Engineering an antibody Fv against a DUF982 protein

The target is a DUF982 domain-containing protein from Phnomibacter. Its site is largely helical and mixes aromatic, polar and charged side chains.

Target sequence: MRNFTPEDLIAFHYNESSLTDTVAIAEALESSWPLQEKYRVIQDAARSLDRAKTAPRRQSVEAILAYGMAEIDTPTME

Starting Fv, numbered sequentially along each chain: VH: EVQLEQSGAELMKPGASVKISCKATGYSITRSYMEWIKQRPGHSLEWIGEIAPSSGSTYYNEKVKGKVTFTADASSNTAYMQLSSLTSEDSAVYYCARGLNPFGYWGQGTTLTVSS VL: DIELTQSPATLSVTPGDSVSLSCRASQSVSQQLHWYQQKSHESPRLLIKYASLLQSGIPSRFSGSGSGTDFTLSINSVETEDFGVYFCQQGFDLPYTFGGGTKLDIK

Structure prediction before any mutation:
């Protein structure tokens, strides 16, 4: 019923979701293979960004901004 | 009622290979990841990796690279882990668990003993 | 790899006591921290998921708290069936990792 966007899954990953959304996503991840696949993709992408944070402070900010813009324009999570 | 039933204990010699099975009932393995976890006596749990049975895609912990191979057979609803070139460090209980984490369903464990 | 450090290593208690077990991560794992109980010769059992959500079928005397790097499992009024080893596990980043465990013994 509820369709979770990439932004919803990212918020879940970083503990930025409401309690209601956190419970709903946790439950959906137990039973929805398509959602599990999408979450693994997001987990892998977030890991790549975290590694970029070891770069100089300016480069870290640039990487975060590029990641945010890519997710806004990422129609292929479907 | 989800259940994961693993193959029985194995006693092996160094250098051999062994294949441990994990048969699922109560769900199709193509609807989830299958995770593998190692526990040596007196040690904590160590995540070995996972397979996505629907695609065959795998992820291995770097610590076990070249040691383990995951496969799955959708028609028998069974996942497999093969360990090769066995050494005494491979002696452990091996668990399968239904992914994605957290791991709510575990197999009963398969004890592997590697001795001369 | 994200390292999880559990303390204390062993905790001896009398049934009826309330206890807290600590798990500290080497870097933030957000709320992606889960707790398991393992009794002798058994598979681990999931107790708490995502730091604070009680797994179905687990007694309400178990609770979890924390986020980021510092996490706590609390058992209110320990019962004799609760002794065993408790592990934390992070699911934030691959490879998934477990803490070294806290053994809960009857005093």
């Amino acid at each position: 019923m509820r369709n979770f966007t990439p932004e919803d899954l990212i918020a879940f990953h970083y503990n930025e979701s409401s309690l209601t959304d956190t419970v709903a996503i946790a439950e959906a991840l137990e039973s929805s293979w398509p959602l599990q696949e999408k979450y693994r993709v997001i987990q892998d992408a977030a890991r790549s960004l975290d590694r970029a944070k070891t770069a100089p402070r300016r480069q870290s900010v640039e990487a975060i901004l590029a990641y945010g813009m890519a997710e806004i324009d990422t129609p292929t999570m479907e | 009622e989800v259940q994961l039933e693993q193959s029985g204990a194995e006693l092996m010699k160094p250098g051999a290979s062994v294949k441990i099975s994990c048969k699922a009932t109560g769900y199709s393995i193509t609807r989830s990841y299958m995770e593998w976890i190692k526990q040596r006596p007196g040690h904590s749990l160590e995540w070995i990796g996972e397979i996505a049975p629907s695609s065959g895609s795998t992820y291995y912990n770097e610590k076990v690279k070249g040691k383990v191979t995951f496969t799955a057979d959708a028609s028998s609803n069974t996942a497999y882990m093969q360990l090769s070139s066995l050494t005494s460090e491979d002696s452990a209980v091996y668990y399968c668990a239904r992914g994605l984490n957290p791991f709510g369903y575990w197999g009963q464990g398969t004890t592997l003993t590697v001795s001369s | 790899d994200i390292e999880l450090t559990q303390s204390p290593a062993t905790l001896s208690v009398t049934p009826g006591d309330s206890v807290s077990l600590s798990c500290r991560a080497s870097q933030s794992v957000s709320q992606q921290l889960h707790w398991y109980q393992q009794k002798s010769h058994e598979s681990p059992r999931l107790l708490i998921k995502y730091a604070s959500l009680l797994q179905s079928g687990i007694p309400s005397r178990f609770s979890g708290s924390g986020s980021g790097t510092d996490f706590t499992l609390s058992i209110n009024s320990v019962e004799t069936e609760d002794f065993g080893v408790y592990f934390c596990q992070q699911g934030f980043d691959l490879p998934y990792t477990f803490g070294g465990g806290t053994k809960l013994d009857i005093k």

All structures and binding effects here are model predictions, and experiments might disagree. Each mutant is built on the template, the best design so far, and compared with it.

The first mutant has threonine in place of heavy-chain Ser32, which grazes target Trp33 and Gln36, and arginine in place of light-chain Gln55, which grazes target Glu30. The pair is predicted to be neutral for binding. Threonine hydrogen-bonds to Gln36, but arginine finds no steady partner and packing is lost elsewhere, perhaps cancelling the benefit. Neither is kept.

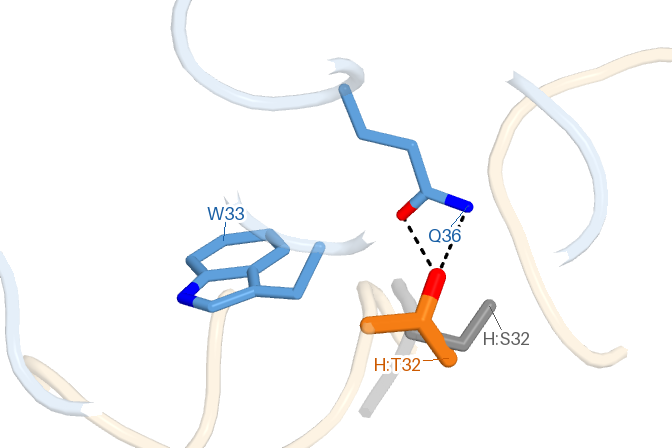
Threonine (orange) in place of heavy-chain Ser32 (gray), with target Trp33 and Gln36 (blue). Only one of the repeated predictions is pictured each time, with dashes for its possible hydrogen bonds; a bond that most other predictions lack is treated as absent in the text.

Next, tyrosine goes in place of heavy-chain Pro102, which has no stable target contact. The model expects binding to rise sharply. Tyrosine packs against and hydrogen-bonds to target Glu30, while heavy-chain Asn101 gains a hydrogen bond to target Gln43. The longer side chain probably bridges a gap that proline cannot. This mutant becomes the template.

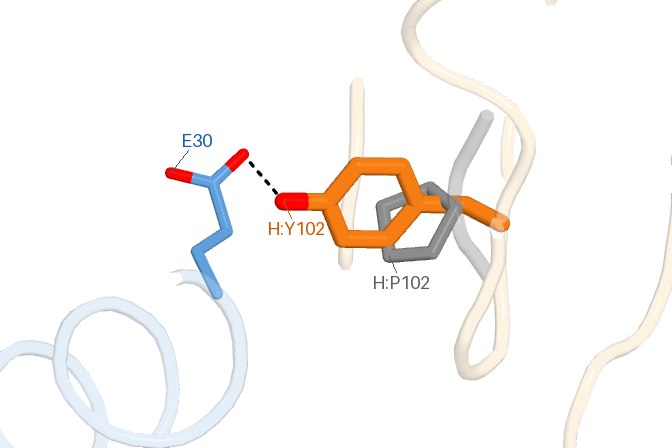
Tyrosine in place of heavy-chain Pro102, with target Glu30.

Light-chain Tyr96 hydrogen-bonds to target Arg40. With alanine in its place, predicted affinity is preserved. The bond disappears, but Arg40 gains a salt bridge to heavy-chain Glu35 and a hydrogen bond to the heavy-chain Leu100 backbone, which may compensate. The template keeps tyrosine.

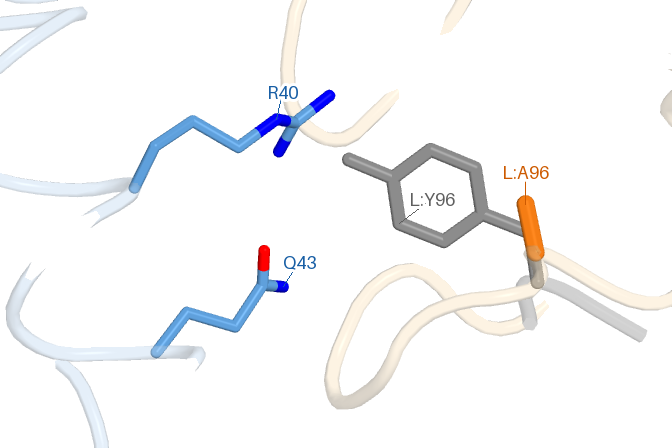
Alanine in place of light-chain Tyr96, with target Arg40 and Gln43.

A triple mutant puts aspartate in place of heavy-chain Ser32, phenylalanine in place of light-chain Leu53, which touches target Val23, and lysine in place of light-chain Phe92, which lies against target His13 and Tyr14. The model expects binding to fall steeply. It cannot place this Fv reliably, so contacts offer no explanation.

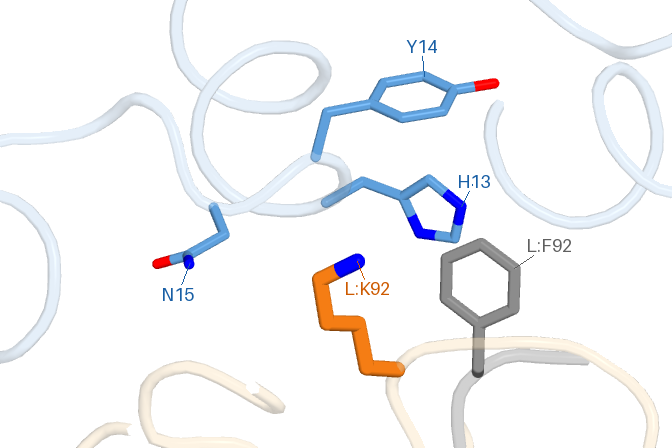
Lysine in place of light-chain Phe92, with target His13, Tyr14 and Asn15.

Methionine in place of heavy-chain Ser32, beside target Trp33 and Gln36, is tested alone. The prediction is a large loss for binding. Although methionine packs against Gln36, its length may be hard to accommodate here.

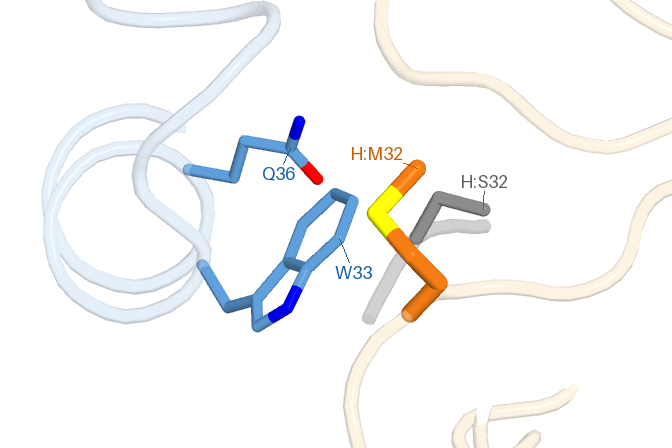
Methionine in place of heavy-chain Ser32, with target Trp33 and Gln36.

Threonine now goes in place of light-chain Tyr96, a partner of target Arg40. According to the prediction, this mutant binds worse than the template. Like alanine, threonine makes no lasting target contact, but the compensating bonds to Arg40 do not appear, which may explain the difference.

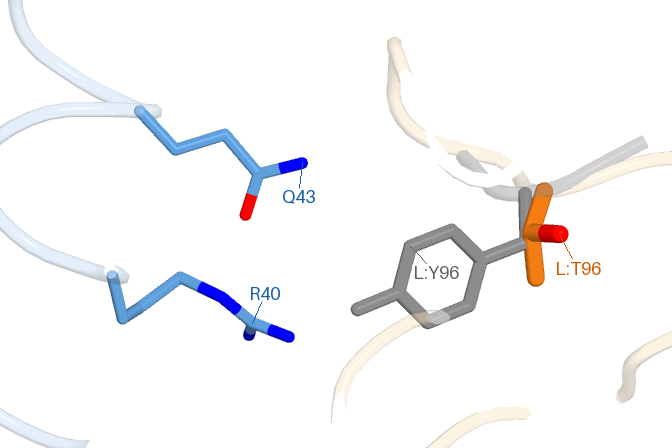
Threonine in place of light-chain Tyr96, with target Arg40 and Gln43.

Heavy-chain Glu50 forms a salt bridge with target Arg40, and the light-chain Gly91 backbone hydrogen-bonds to target Gln43. Lysine and alanine in their respective places are predicted to be highly detrimental to binding. The bridge vanishes, and the alanine backbone bonds to target Arg47 instead. Repulsion between lysine and Arg40 is a plausible cause, though neither substitution is tested alone.

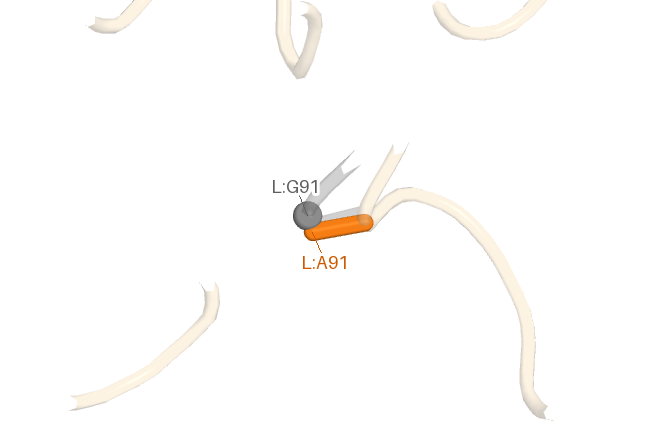
Alanine in place of light-chain Gly91.

Another mutant has proline in place of heavy-chain Asn101, isoleucine in place of heavy-chain Tyr102 and tyrosine in place of light-chain Phe92. On the target, the asparagine contacts Tyr39 and Gln43, the old tyrosine Glu30, and the phenylalanine His13 and Tyr14. Computed binding is lower. All three positions still pack, but the hydrogen bonds from the two heavy-chain positions are gone, possibly accounting for the decline.

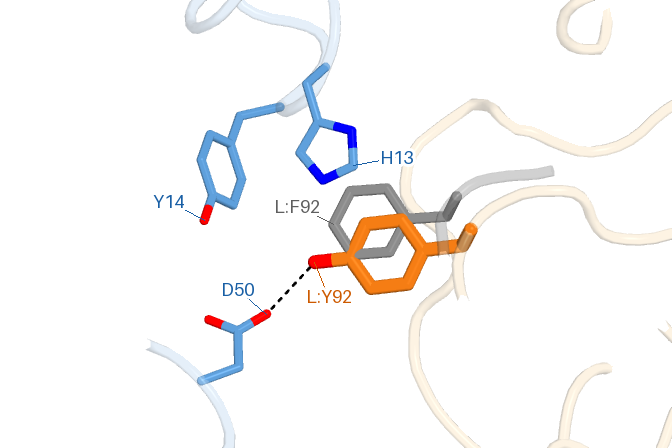
Tyrosine in place of light-chain Phe92, with target His13, Tyr14 and Asp50.

Heavy-chain Ser55 has no steady target partner, while light-chain Gln32 hydrogen-bonds to target Tyr39. With aspartate and isoleucine in their respective places, predicted affinity climbs. Isoleucine packs against target His13, and light-chain Leu94 now meets target Arg47. Added packing may be responsible, although aspartate could contribute without direct contact. Both substitutions enter the template.

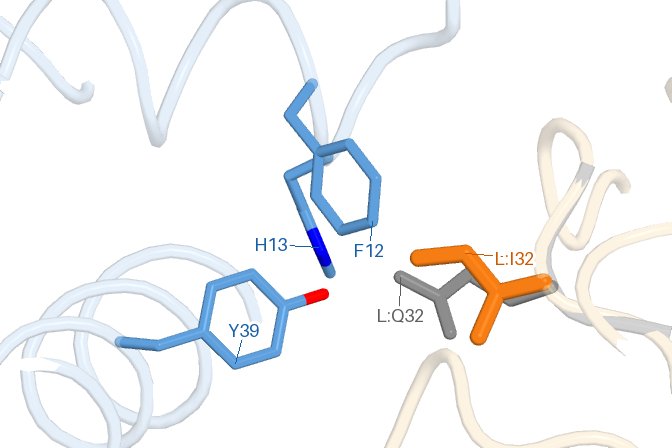
Isoleucine in place of light-chain Gln32, with target Phe12, His13 and Tyr39.

Threonine in place of heavy-chain Ser32 returns, alongside tyrosine in place of heavy-chain Ala52, which rests against target Trp33. The model expects binding to fall sharply. Threonine packs against Trp33, but tyrosine only brushes target Glu37, and heavy-chain Tyr33 and Ser54 lose their packing with Trp33. Since threonine was tolerated earlier, the bulky tyrosine is the likelier cause.

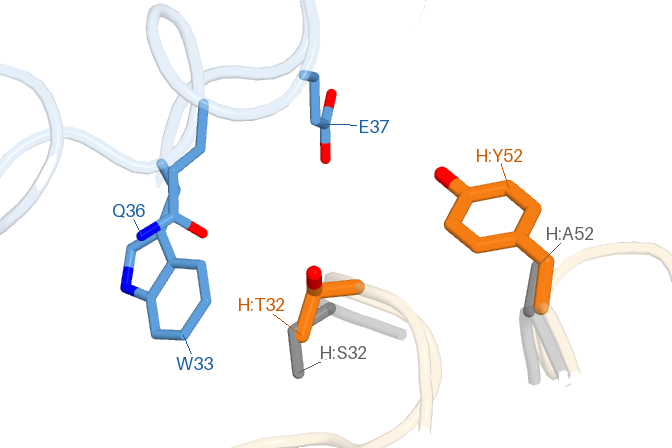
Threonine and tyrosine in place of heavy-chain Ser32 and Ala52, with the template overlaid on the new pose beside target Trp33, Gln36 and Glu37.

Glutamate in place of heavy-chain Ser32 is combined with alanine in place of heavy-chain Leu100, which contacts target Gln36 and Tyr39, and tyrosine in place of light-chain Leu94, which contacts target Arg47. This is modelled as a major loss for binding. No trustworthy arrangement of the complex emerges, leaving the cause unresolved.

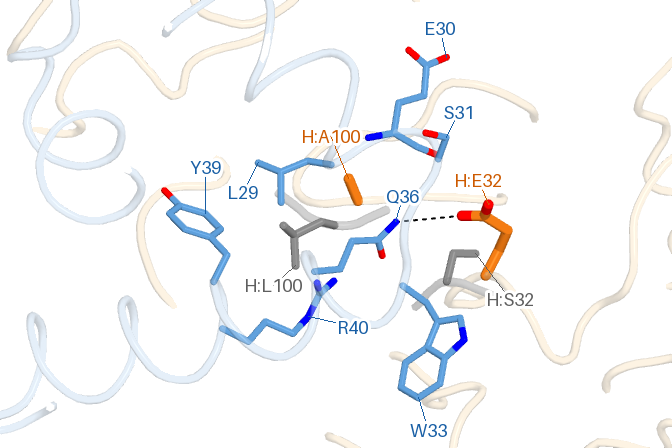
Alanine and glutamate in place of heavy-chain Leu100 and Ser32, with target residues including Trp33, Gln36 and Tyr39.

Lysine in place of heavy-chain Tyr102 accompanies isoleucine and valine in place of light-chain Leu53 and Leu94. The original residues touch target Glu30, Val23 and Arg47, respectively. According to the prediction, the mutant binds worse than the template. Lysine forms a salt bridge with Glu30 and isoleucine also reaches target Thr22, but valine scarcely meets Arg47. The new contacts may not repay the lost ring and packing.

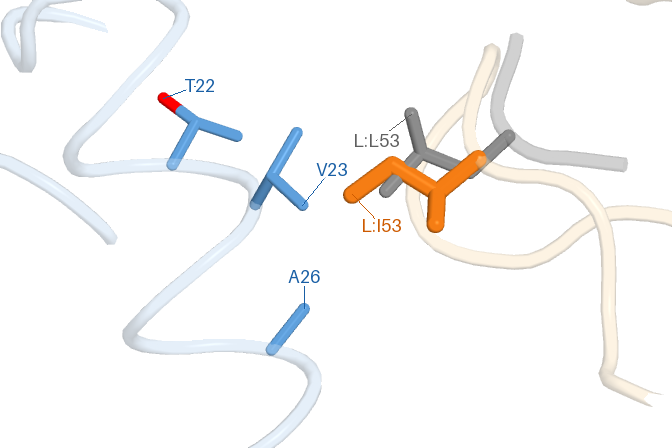
Isoleucine in place of light-chain Leu53, with target Thr22, Val23 and Ala26.

Phenylalanine, glycine and lysine go in place of light-chain Gln31, Asp93 and Leu94. The glutamine hydrogen-bonds to the target Phe12 backbone, and the other two lie against target Arg47, with the aspartate near the like-charged target Asp50. The set is predicted to be beneficial for binding. Phenylalanine packs against target Phe12, Asn15 and Thr22, and glycine removes the acid near Asp50. Lysine forms a salt bridge with target Asp44, despite lying near the positive target Arg40. Better packing and charge matching may both help, and all three join the template.

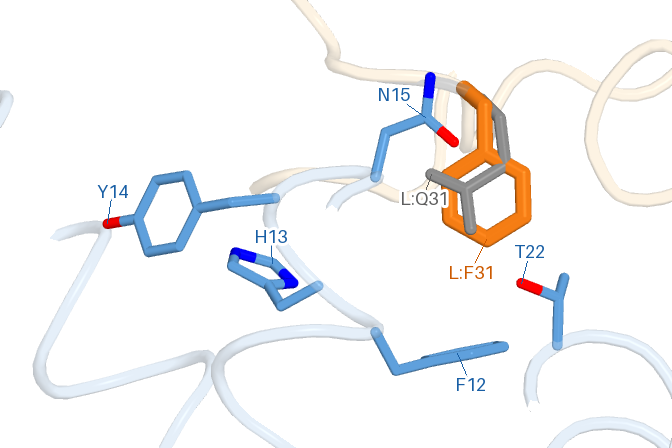
Phenylalanine in place of light-chain Gln31, with target residues including Phe12, Asn15 and Thr22.

Heavy-chain Leu100 now packs against target Leu29, Gln36 and Tyr39, and its backbone hydrogen-bonds to target Arg40. With proline in its place, computed binding is much lower. Proline retains only Gln36, and heavy-chain Glu50 loses its salt bridge to Arg40. The compact, rigid ring probably fills less space and distorts the loop.

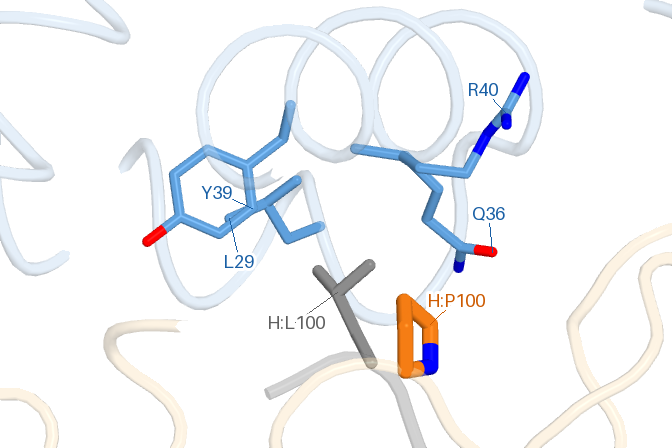
Proline in place of heavy-chain Leu100, with target Leu29, Gln36, Tyr39 and Arg40.

Valine and alanine in place of heavy-chain Ser32 and Tyr33 come with arginine in place of light-chain Phe31. The tyrosine rests against target Trp33 and Arg40, and the phenylalanine against target Phe12, Asn15 and Thr22. Predicted affinity drops. Valine and alanine only skim the target, while arginine hydrogen-bonds to Asn15 but gives up Phe12. Lost aromatic packing is a likely reason.

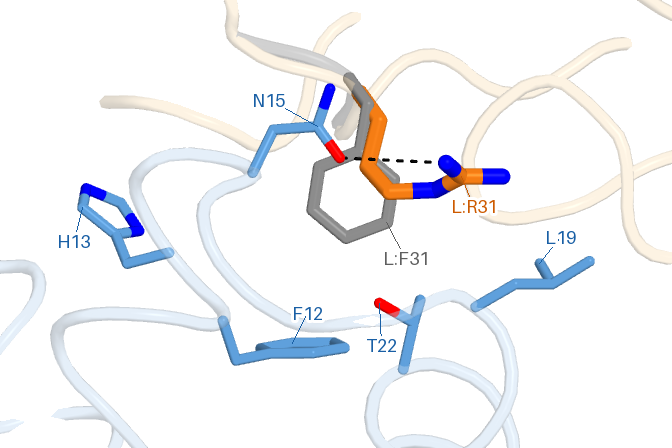
Arginine in place of light-chain Phe31, with target residues including Phe12, Asn15 and Thr22.

The best design carries heavy-chain Asp55 and Tyr102 with light-chain Phe31, Ile32, Gly93 and Lys94. Its interface is confidently modelled, and it is predicted to bind far better than the starting Fv.

Final sequence: VH: EVQLEQSGAELMKPGASVKISCKATGYSITRSYMEWIKQRPGHSLEWIGEIAPSDGSTYYNEKVKGKVTFTADASSNTAYMQLSSLTSEDSAVYYCARGLNYFGYWGQGTTLTVSS VL: DIELTQSPATLSVTPGDSVSLSCRASQSVSFILHWYQQKSHESPRLLIKYASLLQSGIPSRFSGSGSGTDFTLSINSVETEDFGVYFCQQGFGKPYTFGGGTKLDIK

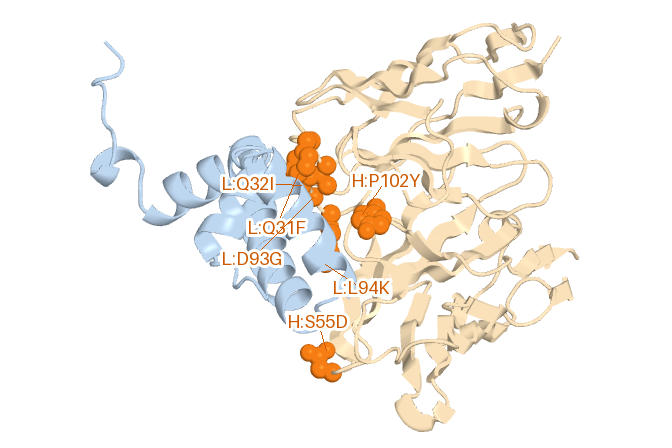
The final complex, with the target pale blue, the Fv pale orange and substituted side chains as orange spheres.

Against this target, the predictions most clearly favor tyrosine at heavy-chain 102, reaching target Glu30, and leucine at heavy-chain 100, among target Leu29, Gln36 and Tyr39. Combined mutants lend less direct support to an acid at heavy-chain 50 facing target Arg40, and to aromatic rings at heavy-chain 33 and light-chain 31 and 92. They also favor a nonpolar side chain at light-chain 32, glycine at light-chain 93, and lysine at light-chain 94 facing target Asp44. The predictions discourage long side chains at heavy-chain 32, proline at heavy-chain 100 and threonine at light-chain 96, and probably also bulk at heavy-chain 52 and positive charge at heavy-chain 50.